How does a binder cover greasy side chains when charged ones lie right beside them? That is the problem at this helical site on the bacterial ATP-dependent Clp protease adapter protein ClpS, where leucine, isoleucine and methionine mingle with glutamate and lysine.

The target: MSLNEPSIKQRTSSKVEKKEGYPPMYRVVLHNDDYTTMEFVVQILITVFGKSLEKASIIMLNIHKQGKGICGSYTREVAETKVNTVHHLAREQGFPLKSTMEKE

The starting minibinder, 76 residues long: MTAQEKWDMIFDKIEELVFQAYDGEGTPEGHKRELKKAEKEFKALVEESPEMKPKIGTFKFLATVLRELIAKYEAQ

Folding the sequences together gives this model.
């Protein structure tokens, strides 16, 4: 459930301040290139970002047309993990697919 | 027109059909008709200009996406 988040049952044993419980969000972006296939981009959008085939296909076409596309919005640690995962999977297949993250 | 320009037109056409089908614009029958036309045009392009053979994978993938969208709306 929350491998990176403690379970909060009581305020005295697990203190989460309200301001700290509202973390900044980061959007994860995929960038177009001339070598990564459309099928692979769609596969990434489905497997890493949890998109349906239909939505992943639309995002992929927007990446192709506009040079980049937003894949989702996450907390910093989750966004970093998704960027790293994209790069790992892409390089495993020999693709130069680039992902970045930016504060919203 | 060059082979590349013909491909760009075909690609733009199938891309627009995918957006239209996703947005619910038009009809499944209309989208099927336009897909058949694009398939015919692409087949002719590859026959005329074999250097366009590398585009086959891209075209077939988009045609598959469009068919899935059409089928989804027909089942509703």
């Amino acid at each position: 459930m929350s491998l990176n988040e403690p379970s909060i049952k009581q305020r005295t044993s697990s203190k989460v301040e309200k301001k700290e419980g509202y973390p900044p969000m980061y959007r994860v972006v995929l960038h177009n290139d001339d070598y990564t296939t459309m099928e692979f981009v769609v596969q990434i959008l489905i497997t890493v970002f949890g998109k349906s085939l239909e939505k992943a296909s639309i995002i992929m076409l927007n990446i192709h047309k506009q040079g980049k596309g937003i894949c989702g919005s996450y907390t910093r640690e989750v966004a970093e993990t998704k960027v790293n995962t994209v790069h790992h999977l892409a390089r495993e297949q020999g693709f130069p697919l680039k992902s970045t993250m930016e504060k919203e | 027109m060059t082979a590349q320009e013909k491909w760009d037109m075909i690609f733009d056409k199938i891309e627009e059909l995918v957006f239209q089908a996703y947005d619910g614009e038009g009809t499944p029958e209309g989208h099927k008709r336009e897909l058949k036309k694009a398939e015919k045009e692409f087949k002719a392009l590859v026959e005329e200009s074999p250097e366009m053979k590398p585009k086959i994978g891209t075209f077939k993938f988009l045609a598959t996406v469009l068919r899935e969208l059409i089928a989804k709306y027909e089942a509703q």

All structures and outcomes here are computed, not measured. Each candidate is compared with the parent sequence, the best design so far. Edited positions always belong to the binder.

## E68R

Glu68, in helix 3, only grazes target Leu53. Does the E68R candidate hold the target more tightly?

Prediction: Seemingly yes. Arg68 rests against Leu53 and forms a salt bridge with target Glu54, probably replacing repulsion with attraction. The edit is kept.

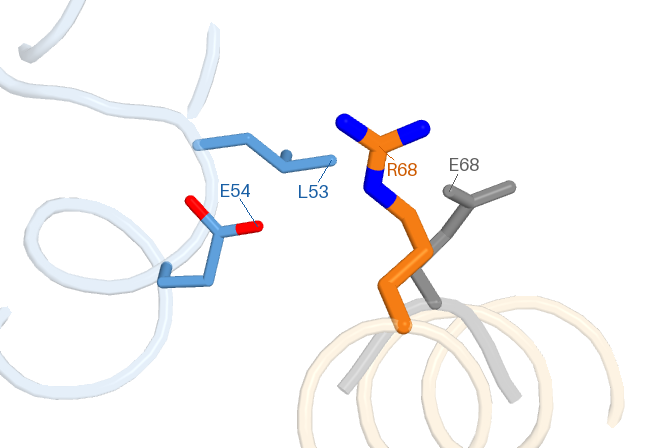
E68R beside target Leu53 and Glu54, with the old side chain gray, the new one orange and target residues blue. Throughout, dashed lines are the polar contacts of just the one model drawn; some don't hold up in repeat predictions, and the text doesn't count them.

## Y22H

Tyr22, in helix 1, lies against target Glu54, Lys55 and Ile58. With Y22H as the only difference, would binding remain the same?

Prediction: No, it would decrease. His22 keeps only Ile58, suggesting that the smaller ring covers too little.

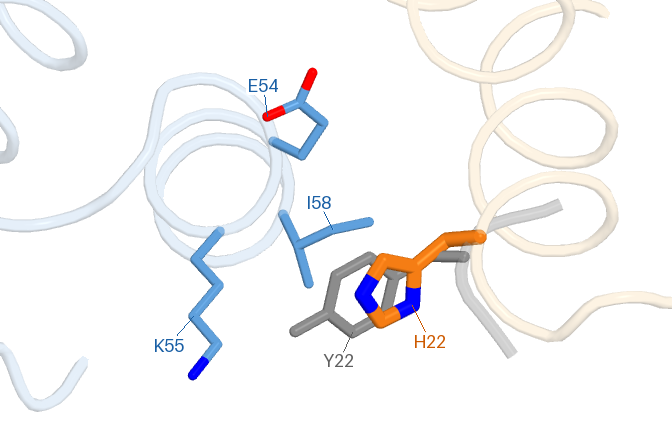
Y22H with target Glu54, Lys55 and Ile58.

## F19P

Phe19, in helix 1, covers target Ile58, Leu61 and Asn62. Does F19P retain less affinity than the parent sequence?

Prediction: Yes, it retains less. Pro19 merely brushes Ile58 and Leu61, and neighboring contacts shift. Proline likely sacrifices packing and strains the helix.

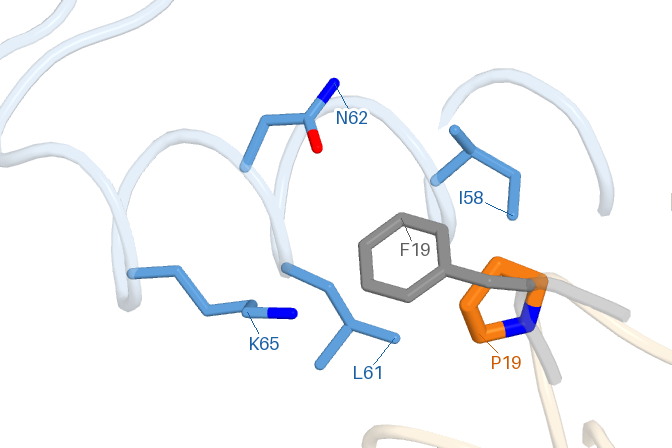
F19P with target Ile58, Leu61 and Asn62.

## K72Y

Lys72, in helix 3, now only skims target Glu54. Which binds more tightly, K72Y or the parent sequence?

Prediction: The parent sequence. Tyr72 finds no lasting contact, and removing a positive charge may reduce attraction to Glu54.

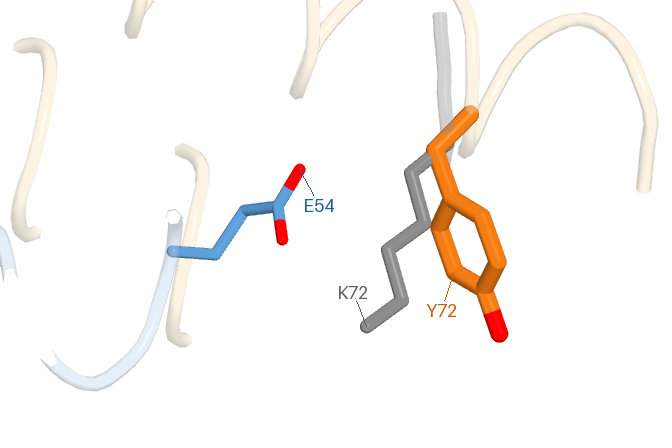
K72Y near target Glu54.

## F19L

Return to Phe19, over target Ile58, Leu61 and Asn62. Is F19L a weaker or stronger partner?

Prediction: Weaker, it appears. Leu19 reaches only Ile58, so being hydrophobic seems insufficient without the ring's breadth.

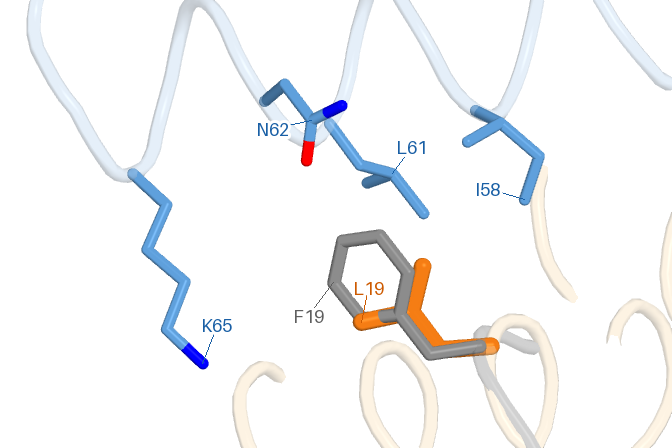
F19L with target Ile58, Leu61 and Asn62.

## R68W

Arg68 touches target Leu53 and pairs with Glu54. Does R68W hold on more tightly?

Prediction: Seemingly not; its grip loosens sharply. Trp68 touches both residues but cannot form the salt bridge, which points to charge mattering more than bulk here.

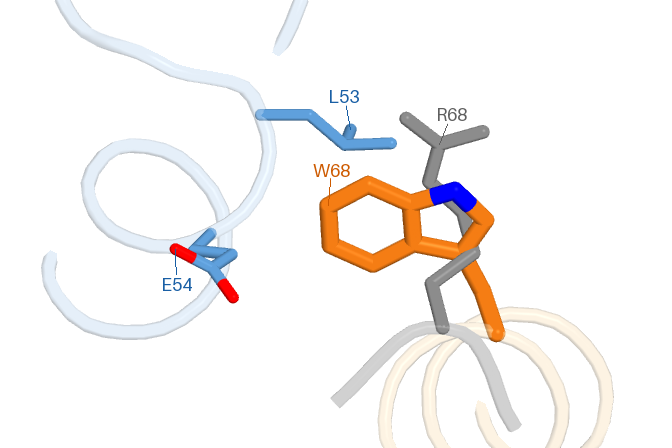
R68W with target Leu53 and Glu54.

## T58Y

Thr58, in helix 3, lightly contacts target Met38. Would T58Y alone leave binding unchanged?

Prediction: No, it would decrease. Tyr58 has no stable partner, although binder Glu15 gains a salt bridge to target Lys65. The ring may fit poorly here.

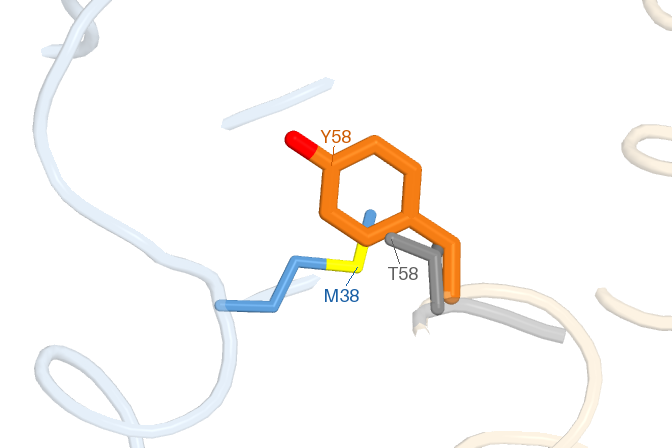
T58Y near target Met38.

## E15F

Glu15, in helix 1, leans on target Leu61. Does E15F retain less affinity than the parent sequence?

Prediction: Yes, far less. The binder cannot be placed reliably, so new contacts are unknown. Crowding by the ring is one possible cause.

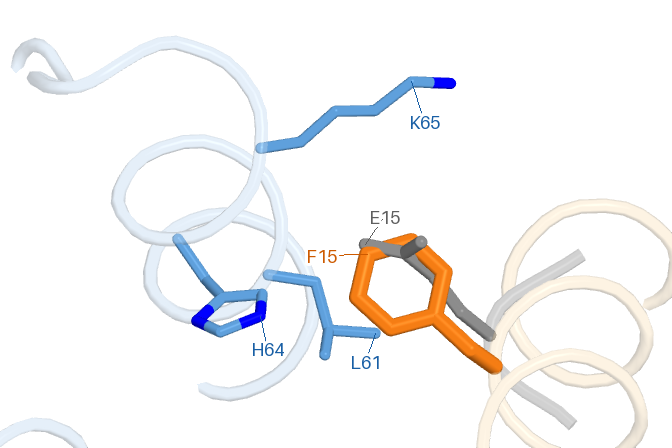
E15F with target Leu61, His64 and Lys65.

## Y22F

Tyr22 spans target Glu54, Lys55 and Ile58, and Y22F removes its hydroxyl. Which binds more tightly, candidate or parent sequence?

Prediction: Neither; they look equivalent. Phe22 keeps Lys55 and Ile58, suggesting that the ring does most of the work. Tyrosine stays.

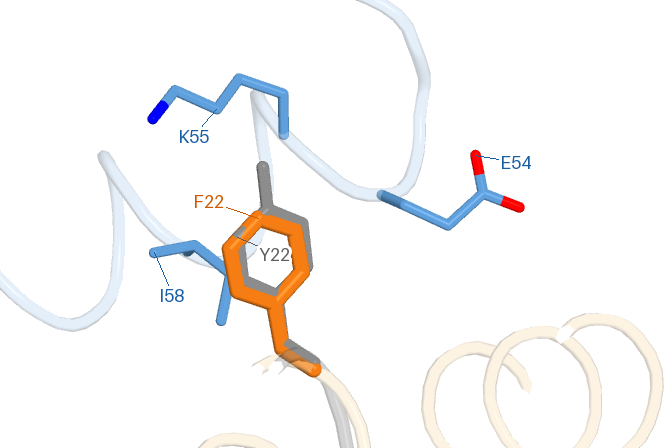
Y22F with target Glu54, Lys55 and Ile58.

## E15A

Consider Glu15 again, against target Leu61. Is E15A a weaker or stronger partner?

Prediction: Stronger, it appears. Ala15 still touches Leu61, as binder Phe11 now does too. Target Lys65 gains packing from binder Phe19 and a salt bridge from binder Asp12. A small, uncharged residue probably lets its neighbors settle closer. The edit is kept.

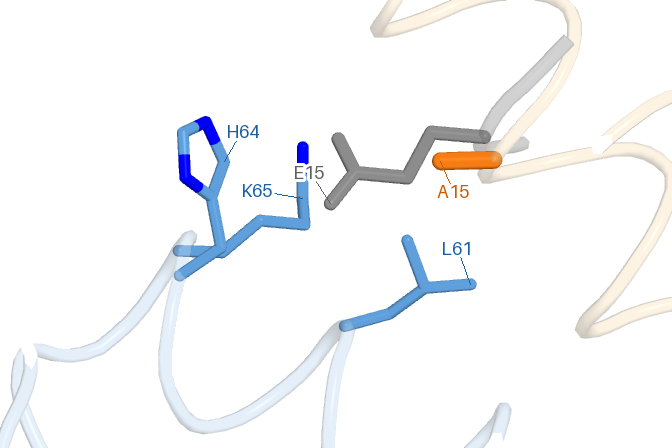
E15A with target Leu61, His64 and Lys65.

## Q20M

Gln20, in helix 1, makes no persistent target contact. Does Q20M tighten the hold?

Prediction: Seemingly not; the grip stays similar. Met20 also finds no partner, presumably because it lies outside the interface. Glutamine stays.

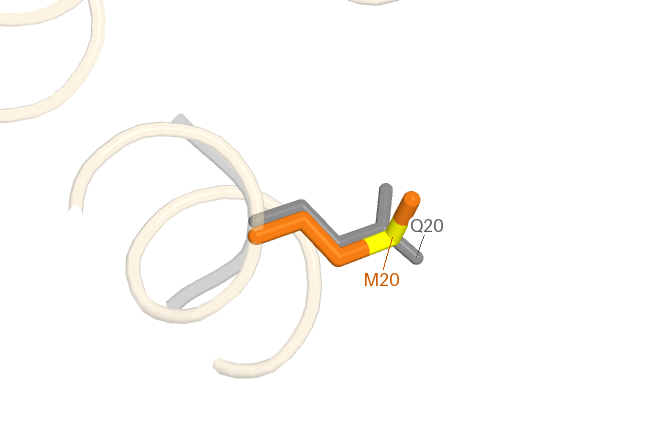
Q20M, with no target residue near enough to draw.

## L62V

Leu62, in helix 3, meets target Leu61. If L62V were the only difference, would binding remain the same?

Prediction: No, it would decrease. Val62 still meets Leu61, so the contacts offer no explanation. Valine's lower preference for helices might contribute.

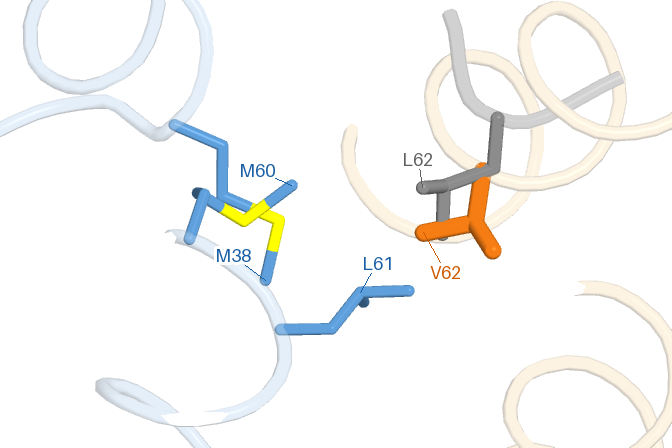
L62V with target Met38, Met60 and Leu61.

## Y22R

Tyr22 lies along target Glu54, Lys55 and Ile58. Does Y22R retain less affinity than the parent sequence?

Prediction: Yes, much less. Arg22 touches only Ile58, forming no bridge to Glu54, and binder Phe19 loses target Asn62 and Lys65. A flexible, charged chain seems a poor substitute for the ring.

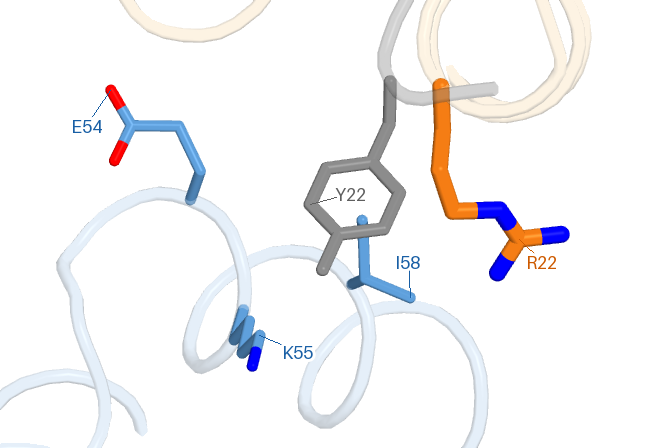
Y22R with target Glu54, Lys55 and Ile58.

## Y22E

Y22E puts the opposite charge where Tyr22 meets those same three residues. Which binds more tightly, candidate or parent sequence?

Prediction: The parent sequence, by far. Glu22 also keeps only Ile58. With either charge, lost packing and the cost of shedding water are plausible causes.

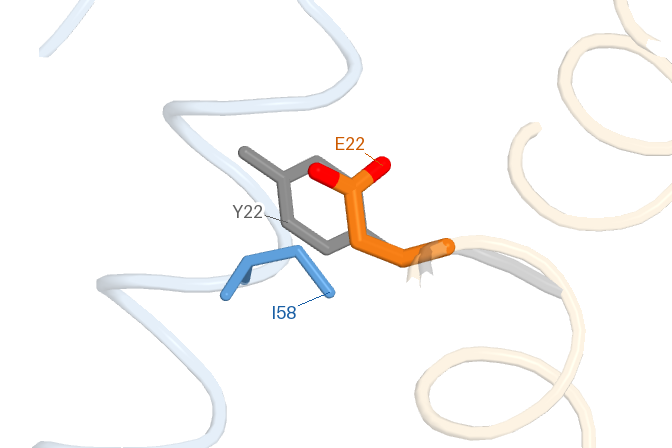
Y22E near target Ile58, with the old binder overlaid on the new pose.

## F11D

Phe11, in helix 1, contacts target Met38, Leu61 and His64. Is F11D a weaker or stronger partner?

Prediction: Apparently neither. Asp11 touches and hydrogen-bonds to His64 and forms a salt bridge with target Lys65. These gains may offset packing lost here and at binder Phe19 and Tyr22. Phenylalanine stays.

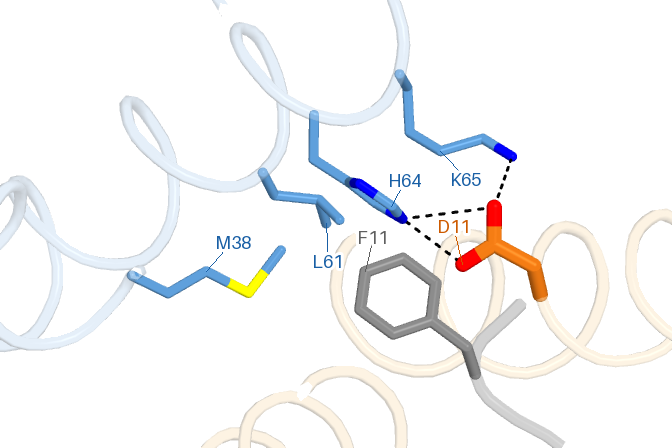
F11D with target Met38, Leu61, His64 and Lys65.

## F11W

F11W enlarges the ring that meets target Met38, Leu61 and His64. Does this candidate hold on more tightly?

Prediction: Seemingly not; its grip loosens greatly. Trp11 keeps all three and adds target Lys65, so the contacts do not explain the drop. Perhaps the larger ring fits only with strain.

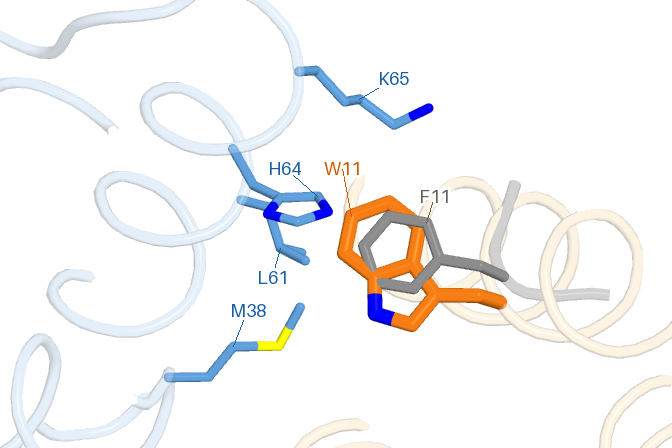
F11W with target Met38, Leu61, His64 and Lys65.

## V65Y

Val65, in helix 3, sits against target Ser57. Would V65Y alone leave binding the same?

Prediction: No, it would fall steeply. No trustworthy bound arrangement emerges, so we can only suspect that tyrosine is too large for the space.

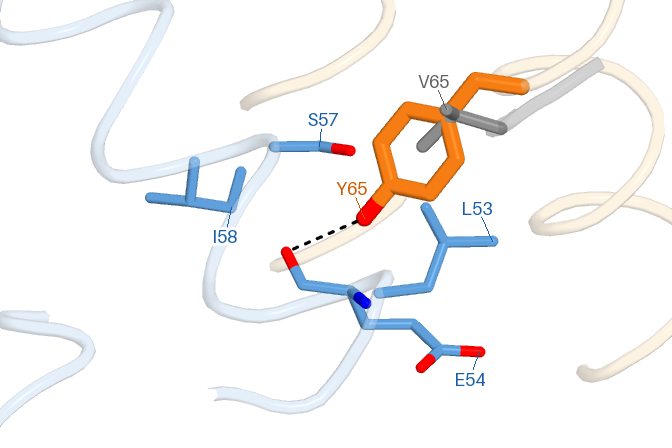
V65Y with target Leu53, Glu54, Ser57 and Ile58.

## F19L alongside Ala15

With binder Ala15 in place, Phe19 reaches target Ile58, Leu61, Asn62 and Lys65. Does F19L retain less affinity than this parent sequence?

Prediction: Yes, it retains less. Leu19 keeps only Ile58 and Leu61, while binder Phe11 loses Leu61 and binder Asp12 loses its salt bridge. The ring appears to support its neighbors too.

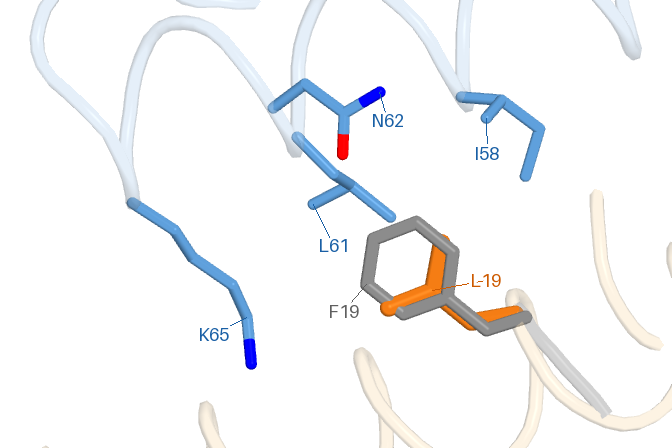
F19L with target Ile58, Leu61, Asn62 and Lys65.

## F61L

Binder Phe61, in helix 3, presses on target Glu39, Val42 and Leu53. Which binds more tightly, F61L or the parent sequence?

Prediction: The F61L candidate. The new leucine keeps Glu39 and Val42. Binder Thr58 gains hydrogen bonds to Glu39, including through backbone, and binder Val65 reaches target Glu54. The smaller side chain may let helix 3 seat better. The edit is kept.

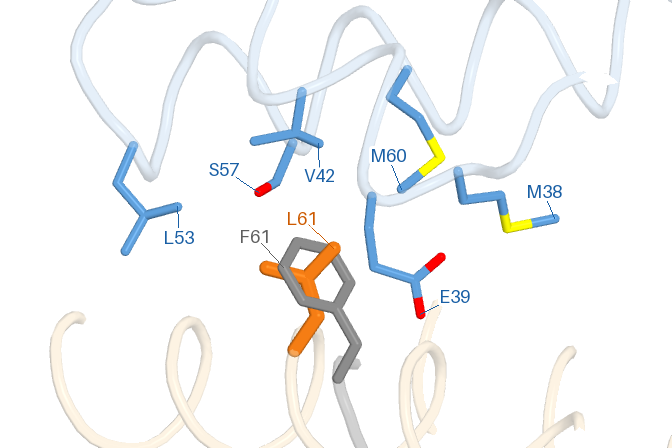
F61L with target Glu39, Val42 and Leu53.

## What the target wants

The best design carries E68R, E15A and F61L. It is predicted to bind far better than the start, with a confidently modelled interface.

Its sequence: MTAQEKWDMIFDKIAELVFQAYDGEGTPEGHKRELKKAEKEFKALVEESPEMKPKIGTFKLLATVLRRLIAKYEAQ

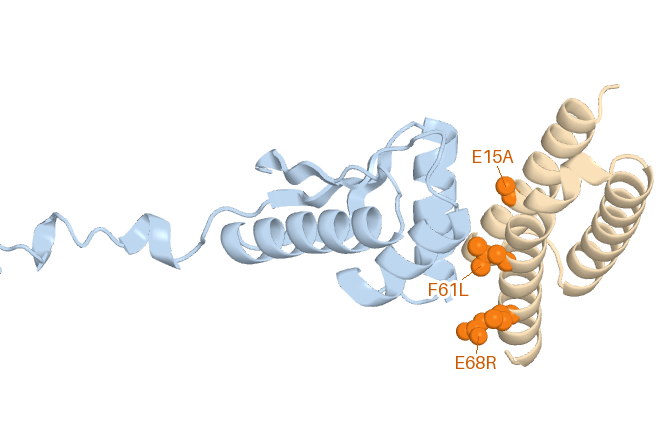
The final complex, with the target pale blue, the binder pale orange and side chains that differ from the start as orange spheres.

On binder helix 1, the predictions favor Phe19 over target Ile58 and Leu61, tyrosine or phenylalanine at position 22, and a small alanine at 15. Position 11 accepts either phenylalanine's packing or aspartate's polar bonds. Binder Val18 and Asp12 also contact the target, but are untested.

On binder helix 3, they favor leucines at 61 and 62, compact Thr58 and Val65, and positive charge near target Glu54, from Arg68 and possibly Lys72.

They disfavor large rings at binder positions 15, 58, 65, 68 and 72, tryptophan at 11, leucine or proline at 19, valine at 62, and histidine or charged residues at 22. In these models, ClpS wants broad rings over its hydrophobic patch, modest side chains where space seems tight, and a matching charge at the edge.